The target is the ATP synthase A/B type C-terminal domain-containing protein from Candidatus Bathyarchaeota archaeon.

Target sequence: MNILQRDDELREIVMLVGPDALSESQRVTLEIARMIKEDFLMQHAYNPADTYCDKQKIHLMIKLILDYYKIMQKAVDANIPLQKVLELPVKTEIDRMRLIPADKFASFTQNIEQEINQQFKNIGAK

Starting binder sequence: NDYDDEDEYYDDREAERFRFFLEYVQEYEDSGELREMIAILRIVVRSTGNPELVRRFRAILRAAAR

Structure prediction before any mutation:
């Protein structure tokens, strides 16, 4: 059975996008979906850094999104409030990553991975 | 108007980026991680309204059902 055939968009959207009673795990699902859509898939025609498909930059963008997904999952598994992960300063840099030129993206990624690890460790340090 | 011909070919970089994402995800070794990502990608596909993403996502679902 194809999941997409059974989609009543209103029901799923209410369950996933209007989260009055969503679990922390459901909130992770919504946020990573937003990051994939808004930070990776969406094209902004007026942004030169984002208008061309550089394969290395594309792969690194995917890596950053999935690395952030992993720390959101770790937070839920460790009973750390997800909001503390979502408010990390590095989150904003990832949300703006498509503005980074391709020729600077590898060094950007290295810096962001270091910041992810350090900022997340600080949350878990009690 | 000249860009309306792209509906058939779908010269949409959104779909091309999605293809790269799917290729990355297909390398997952853990079936539980893949299942969770499929749930996430279902949300992404529905929120974009891009029919090419729907086609590519359906291919992943068929492969996962094997």
């Amino acid at each position: 059975m194809n999941i997409l055939q059974r989609d009543d968009e209103l029901r799923e959207i209410v369950m996933l996008v209007g989260p009055d009673a969503l679990s922390e795990s459901q909130r992770v699902t919504l946020e990573i979906a937003r990051m994939i859509k808004e930070d990776f898939l969406m094209q902004h025609a007026y942004n030169p850094a984002d208008t061309y498909c550089d394969k290395q930059k594309i792969h690194l963008m995917i890596k950053l999104i999935l690395d952030y997904y992993k720390i959101m999952q770790k937070a839920v598994d460790a009973n750390i409030p997800l909001q503390k992960v979502l408010e990390l300063p590095v989150k904003t840099e990832i949300d703006r990553m498509r503005l980074i030129p391709a020729d600077k993206f590898a060094s950007f990624t290295q810096n962001i991975e270091q910041e992810i690890n350090q900022q997340f460790k600080n949350i878990g340090a009690k | 108007n000249d860009y309306d011909d792209e509906d058939e070919y779908y010269d949409d970089r959104e779909a091309e980026r999605f293809r790269f994402f799917l290729e990355y995800v297909q390398e997952y070794e853990d079936s539980g991680e893949l299942r969770e990502m499929i749930a996430i990608l279902r949300i992404v596909v529905r929120s974009t309204g891009n029919p090419e993403l729907v086609r590519r996502f359906r291919a992943i679902l068929r492969a996962a059902a094997r």

All structures and effects described here are model predictions, and none has been checked by experiment.

## Variant 1: F18→E

F18, in the binder's first helix, lies against target L41. With glutamate here, the design is a far poorer predicted binder than the starting sequence, which remains the incumbent. The model cannot settle on a bound arrangement, probably because a charged carboxylate makes an unsuitable partner for leucine.

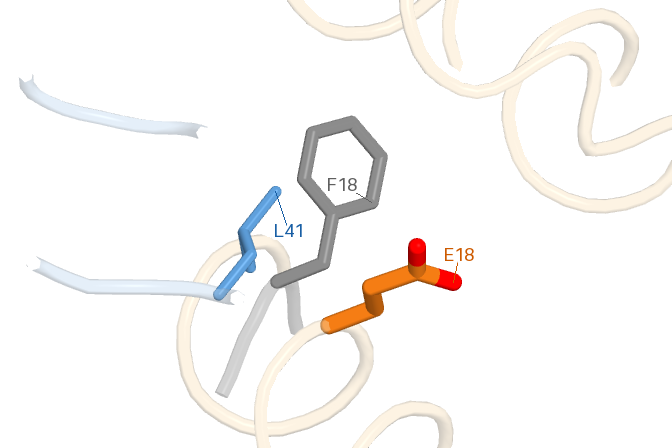
F18→E beside target L41, with the old side chain in gray, the new one in orange and target residues in blue. Here and below, any dashes link polar atoms that lie close in one sampled model; a bond that most other predictions lack is treated as absent in the text.

## Variant 2: L61→Y

Binder L61, in helix 3, has no consistent partner on the target. The predicted effect of tyrosine is negative. The ring reaches target I3, and binder M37 and V44 gain contact with target L66 and K37 respectively, but binder I40 loses target T29. The larger side chain may disturb how the helices sit.

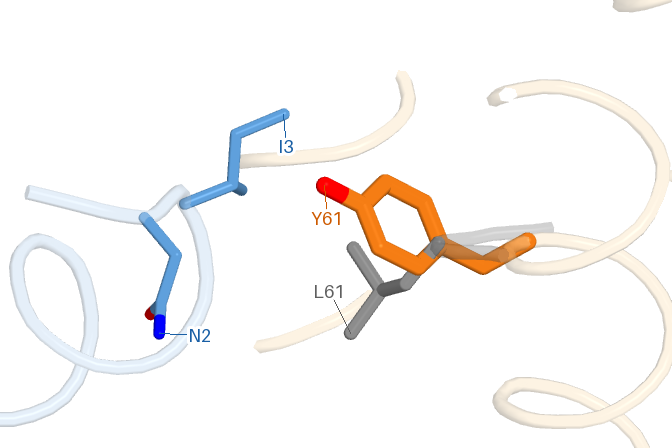
L61→Y with target N2 and I3.

## Variant 3: R13→Q + E36→Y + L53→M

Binder R13 (helix 1) hydrogen-bonds to the backbone of target T51, E36 (helix 2) hydrogen-bonds to target Y69 and Q73, and L53 (helix 3) grazes target L41. This variant comes out far behind in the prediction. Q13 and Y36 rest against target Q43 and Y69 without those bonds, M53 stays marginal, and binder S47 loses its hold on target K37. The lost polar contacts are a plausible cause, though the mutations cannot be separated here.

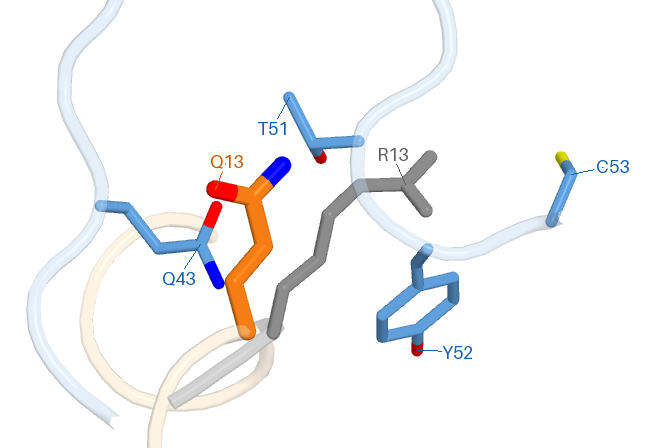
R13→Q with target Q43, T51, Y52 and C53.

## Variant 4: D12→Y + R13→Q + V54→Y

Binder D12 (helix 1) and V54 (helix 3) make no lasting target contact, while R13 bonds to the target's T51 backbone. Predicted binding is essentially unchanged, and the incumbent stays. Neither tyrosine engages the target, Q13 again meets target Q43, and binder R17 gains target L41. Glutamine is thus tolerated here, which points to E36→Y or L53→M in variant 3.

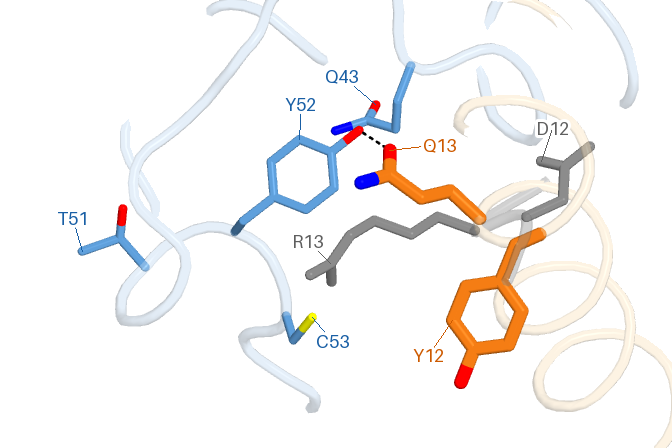
R13→Q and D12→Y with target Q43, T51, Y52 and C53.

## Variant 5: R17→E + F18→M + R58→M

Binder R17, in helix 1, lies along target F40, hydrogen-bonds to its backbone and forms a salt bridge with target D50. Binder F18 touches target L41, and R58 (helix 3) is outside the interface. The predicted effect is strongly negative, and no reliable complex emerges. Charge reversal at 17 is the likeliest cause, since glutamate would repel D50 and cannot donate the hydrogen bond.

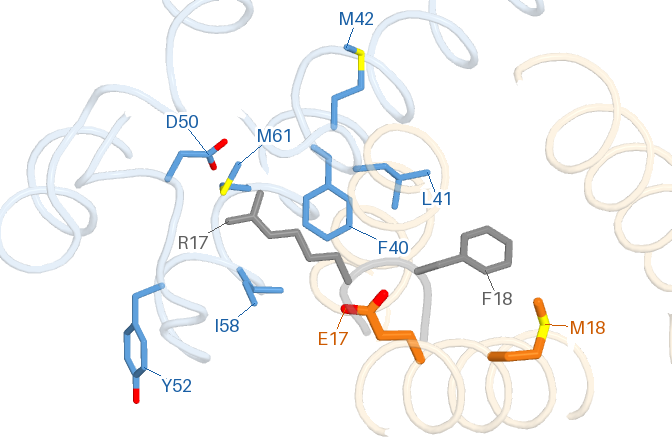
R17→E and F18→M, superimposed on the incumbent's pose, near target F40, L41 and D50.

## Variant 6: R17→E + R42→E + S47→M

Alongside binder R17, the partner of target F40 and D50, two helix 2 residues change. R42 brushes target L4, and S47 touches target K37, with a backbone hydrogen bond. The variant is predicted to bind much more weakly, and its placement is uncertain. Sharing R17→E with variant 5 strengthens the case against that mutation without isolating it.

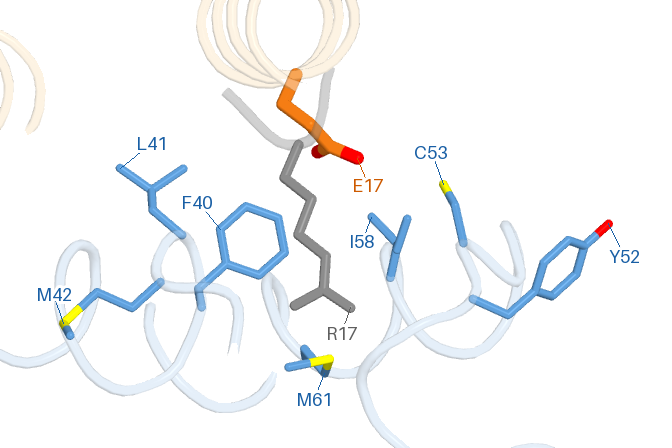
R17→E, superimposed on the incumbent's pose, near target F40, L41 and Y52.

## Variant 7: E14→D + E36→A + I43→L

Binder E14 (helix 1) rests on target L41, E36 bonds to target Y69 and Q73, and I43 (helix 2) contacts target A33. The combination comes out behind in the prediction. The shorter D14 and A36 only skim L41 and Y69, while L43 shifts to target T29. Lost reach and lost hydrogen bonds could both contribute.

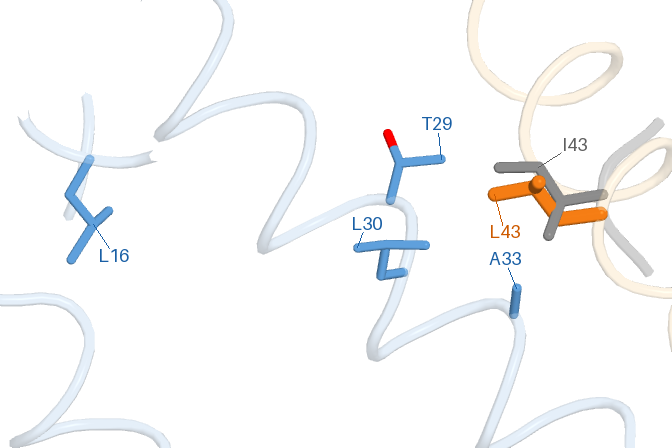
I43→L with target L16, T29, L30 and A33.

## Variant 8: F21→L + L53→F + F57→Y

Binder F21, in helix 1, sits among target I36, F40, I62 and L66. In binder helix 3, L53 grazes target L41 and F57 has no regular target partner. The result is a much poorer predicted binder. L21 keeps only I36 and I62, and binder E36 loses its bond to target Q73. F53 now meets L41 and Y57 skims target D7, but these and other gains do not compensate. Leucine probably underfills the hydrophobic pocket, although the helix 3 mutations may also matter.

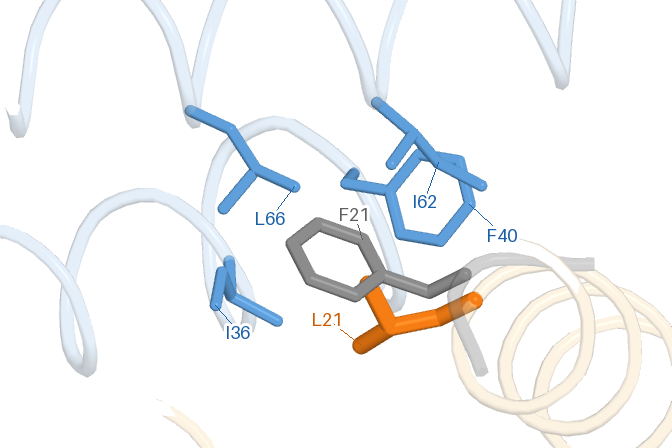
F21→L with target I36, F40, I62 and L66.

## Variant 9: L41→I

The binder's own L41, in helix 2, lightly touches target I36. Isoleucine is predicted to bind more weakly. It loses that contact, and binder F21 loses target F40. Branching closer to the backbone may alter the packing that positions F21.

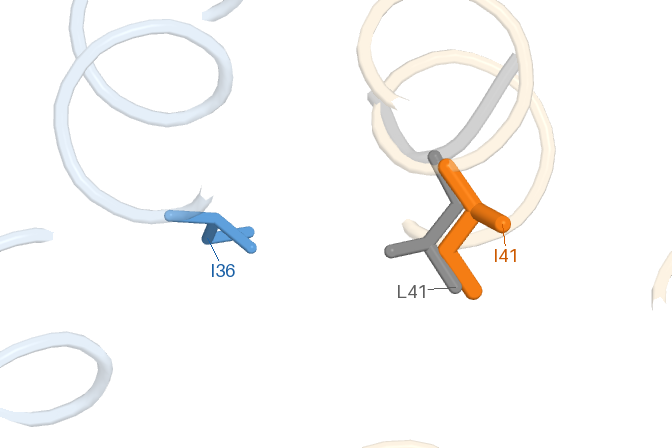
Binder L41→I with target I36.

## Variant 10: I40→K

Binder I40, in helix 2, fits against target T29, I32, A33 and Y69. Lysine has a large negative predicted effect, leaving no dependable model of the complex. Burying a charge in this mostly nonpolar patch is likely to be costly.

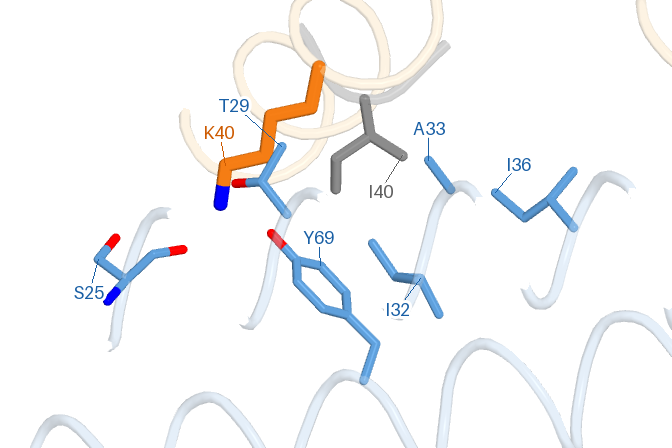
I40→K, superimposed on the incumbent's pose, near target T29, I32, A33 and Y69.

## Variant 11: E14→R

Binder E14 lies against target L41. With arginine, the design falls far behind in the prediction and cannot be docked with confidence. The original contact does not explain so large a loss. One possibility is repulsion from binder R13 and R17, which E14 could previously help offset.

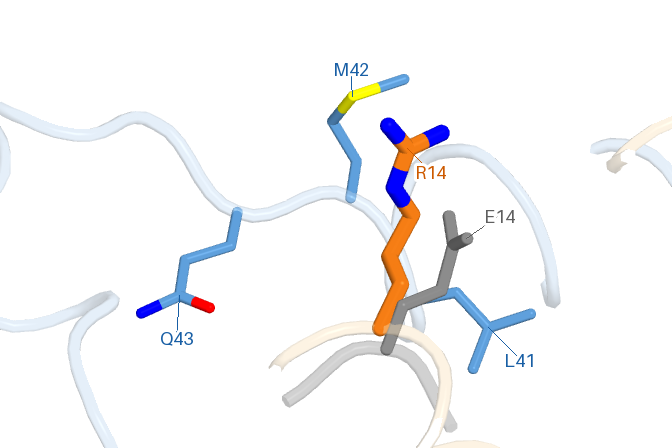
E14→R with target L41, M42 and Q43.

## Variant 12: F20→K + Y28→R + F57→L

In binder helix 1, F20 contacts target K55 and I58, and Y28 brushes target L66. Binder F57 is outside the interface. The variant is predicted to bind far more weakly, with no well-defined position on the target. Lysine at 20 would remove a ring from I58 and put a positive charge beside K55, a plausible cause, but three aromatic residues are lost at once.

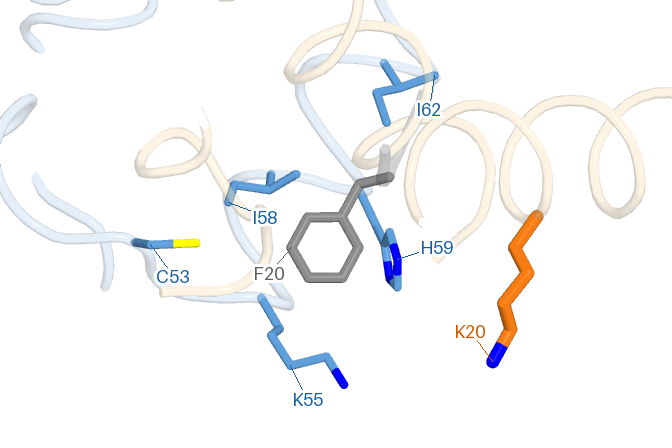
F20→K, superimposed on the incumbent's pose, near target K55, I58, H59 and I62.

## Variant 13: G32→D

Binder G32, near the start of helix 2, has no consistent target contact. The predicted effect is positive, and this variant becomes the incumbent. D32 does not engage the target either. Binder T48 gains target K37 while binder F21 loses target L66, so the contacts offer no clear explanation. Aspartate may stabilize the beginning of the helix.

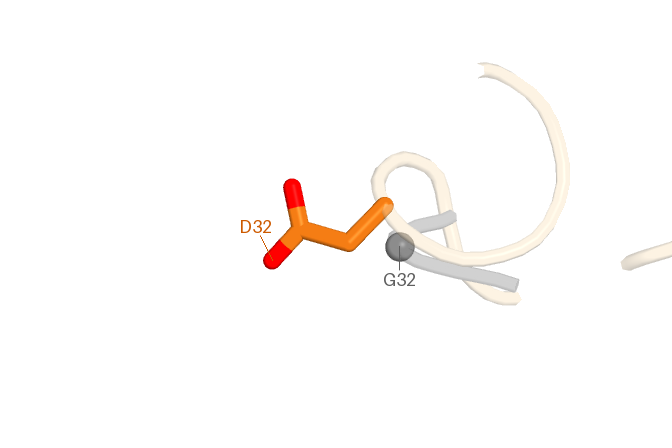
G32→D, with no target residue close enough to be drawn.

## Variant 14: Y10→E + F18→L + I40→V

Binder Y10, in a loop, skims target Q43, F18 touches target L41, and I40 meets target T29, I32, A33 and Y69. This variant comes out ahead in the prediction, and its mutations join G32→D in the new incumbent. E10 leaves the interface, L18 keeps L41, and V40 keeps I32 and A33. Binder R13 gains a hydrogen bond to target Q43, F21 recovers target L66 and Y24 gains target K63, while T48 loses target K37. Smaller nonpolar side chains may let the helices seat better, but no single mutation can be credited.

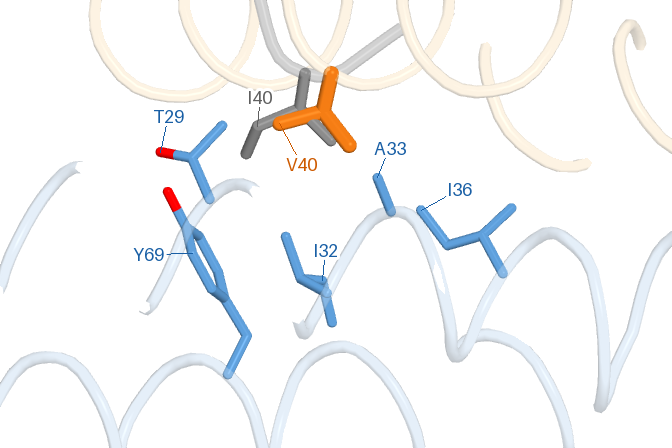
I40→V with target T29, I32, A33, I36 and Y69.

## Variant 15: R13→I + V40→I + F57→Y

In the incumbent, binder R13 touches and hydrogen-bonds to target Q43 and forms a salt bridge with target D50. Binder V40 contacts target I32 and A33, and F57 has no target partner. The variant is a far poorer predicted binder. I13 touches Q43 without either polar interaction, I40 regains target Y69, Y57 stays clear of the target, and binder Y28 loses target H59. Although glutamine was tolerated at 13 earlier, a nonpolar residue may be unsuitable there. The other two mutations could share the cost.

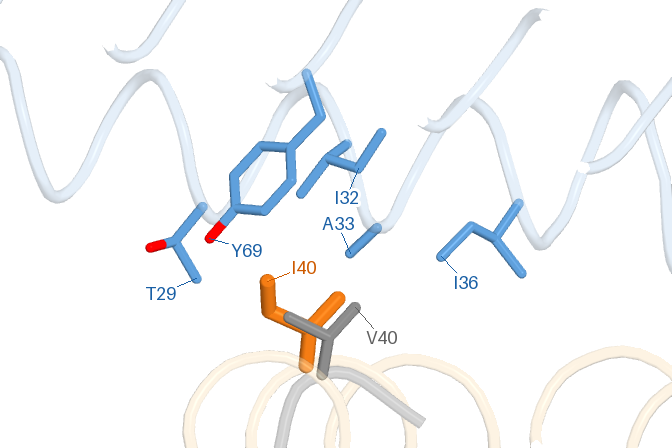
V40→I with target T29, I32, A33, I36 and Y69.

## Variant 16: V44→Y

Binder V44, in helix 2, nestles against target A33, I36 and K37. The predicted effect of tyrosine is strongly negative. Y44 keeps all three partners and adds target L41, but the binder sits differently on the target. The ring is probably too bulky for the original arrangement.

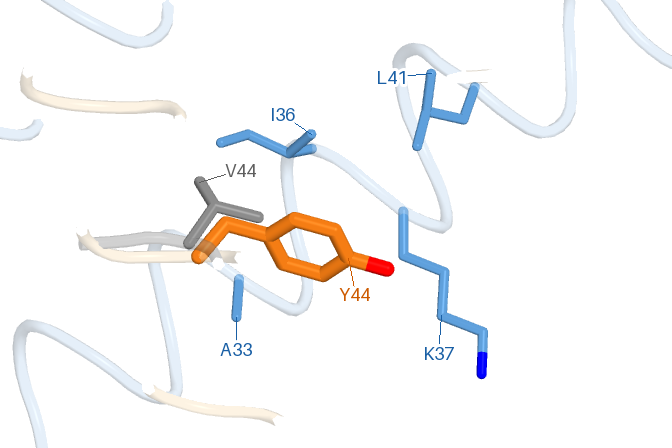
V44→Y near target A33, I36, K37 and L41, with the earlier binder superimposed on the variant's pose.

## Variant 17: I43→L

Binder I43 touches target A33. Leucine leaves predicted binding about the same, and the incumbent is retained. L43 keeps A33 and also reaches target L10, so either aliphatic residue appears to fit. This suggests that the loss in variant 7 came from E14→D or E36→A, although the background differs.

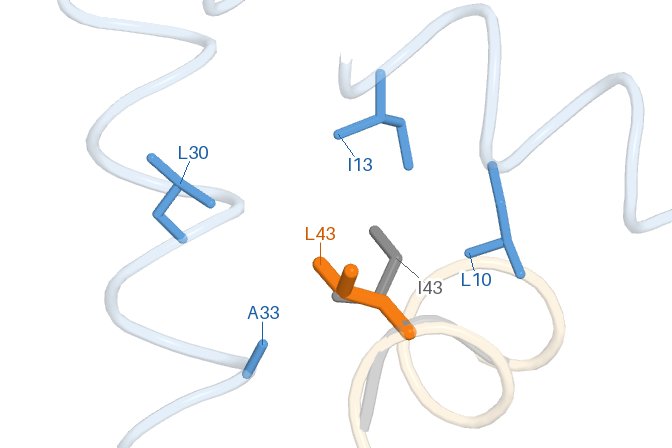
I43→L near target L10, I13, L30 and A33, with the earlier binder superimposed on the variant's pose.

## Final design and target preferences

The best design is variant 14, carrying Y10→E + F18→L + G32→D + I40→V. It is a better predicted binder than the starting sequence, and its interface is modelled with confidence.

Final binder sequence: NDYDDEDEYEDDREAERLRFFLEYVQEYEDSDELREMIAVLRIVVRSTGNPELVRRFRAILRAAAR

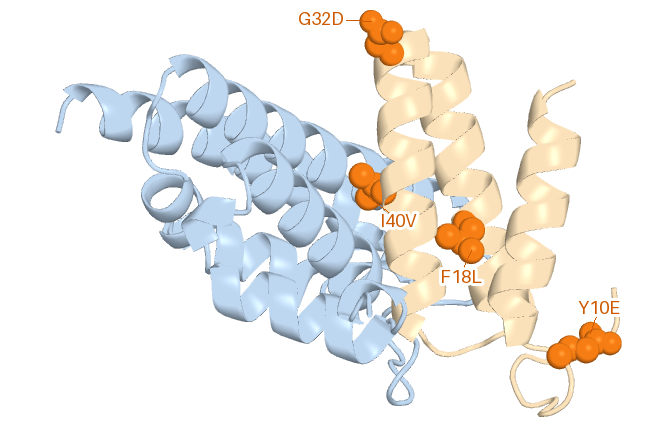
The final complex, with the target in pale blue, the binder in pale orange and side chains that differ from the start as orange spheres.

The predictions favor a hydrophobic interface carried by binder helices 1 and 2. On helix 1, aromatic F20, F21 and Y24 cover a target surface that includes I36, F40, I58, I62 and L66, and position 18 suits a nonpolar residue against target L41. On helix 2, they favor compact aliphatic residues at 40 and 44, facing target I32, A33 and I36, with leucine at 41 and either isoleucine or leucine at 43.

Around this core, the favored design keeps binder R13 and R17 paired with target D50, E36 hydrogen-bonded to target Y69, and glutamate at 14, though the evidence for 13, 17 and 36 comes only from combined mutations. Aspartate is preferred to glycine at binder position 32, away from the target. The predictions argue against glutamate at 18, lysine at 40, arginine at 14, tyrosine at 44 or 61, and probably a negative charge at 17. Extra contacts do not appear to help when they disturb the fit of the two helices.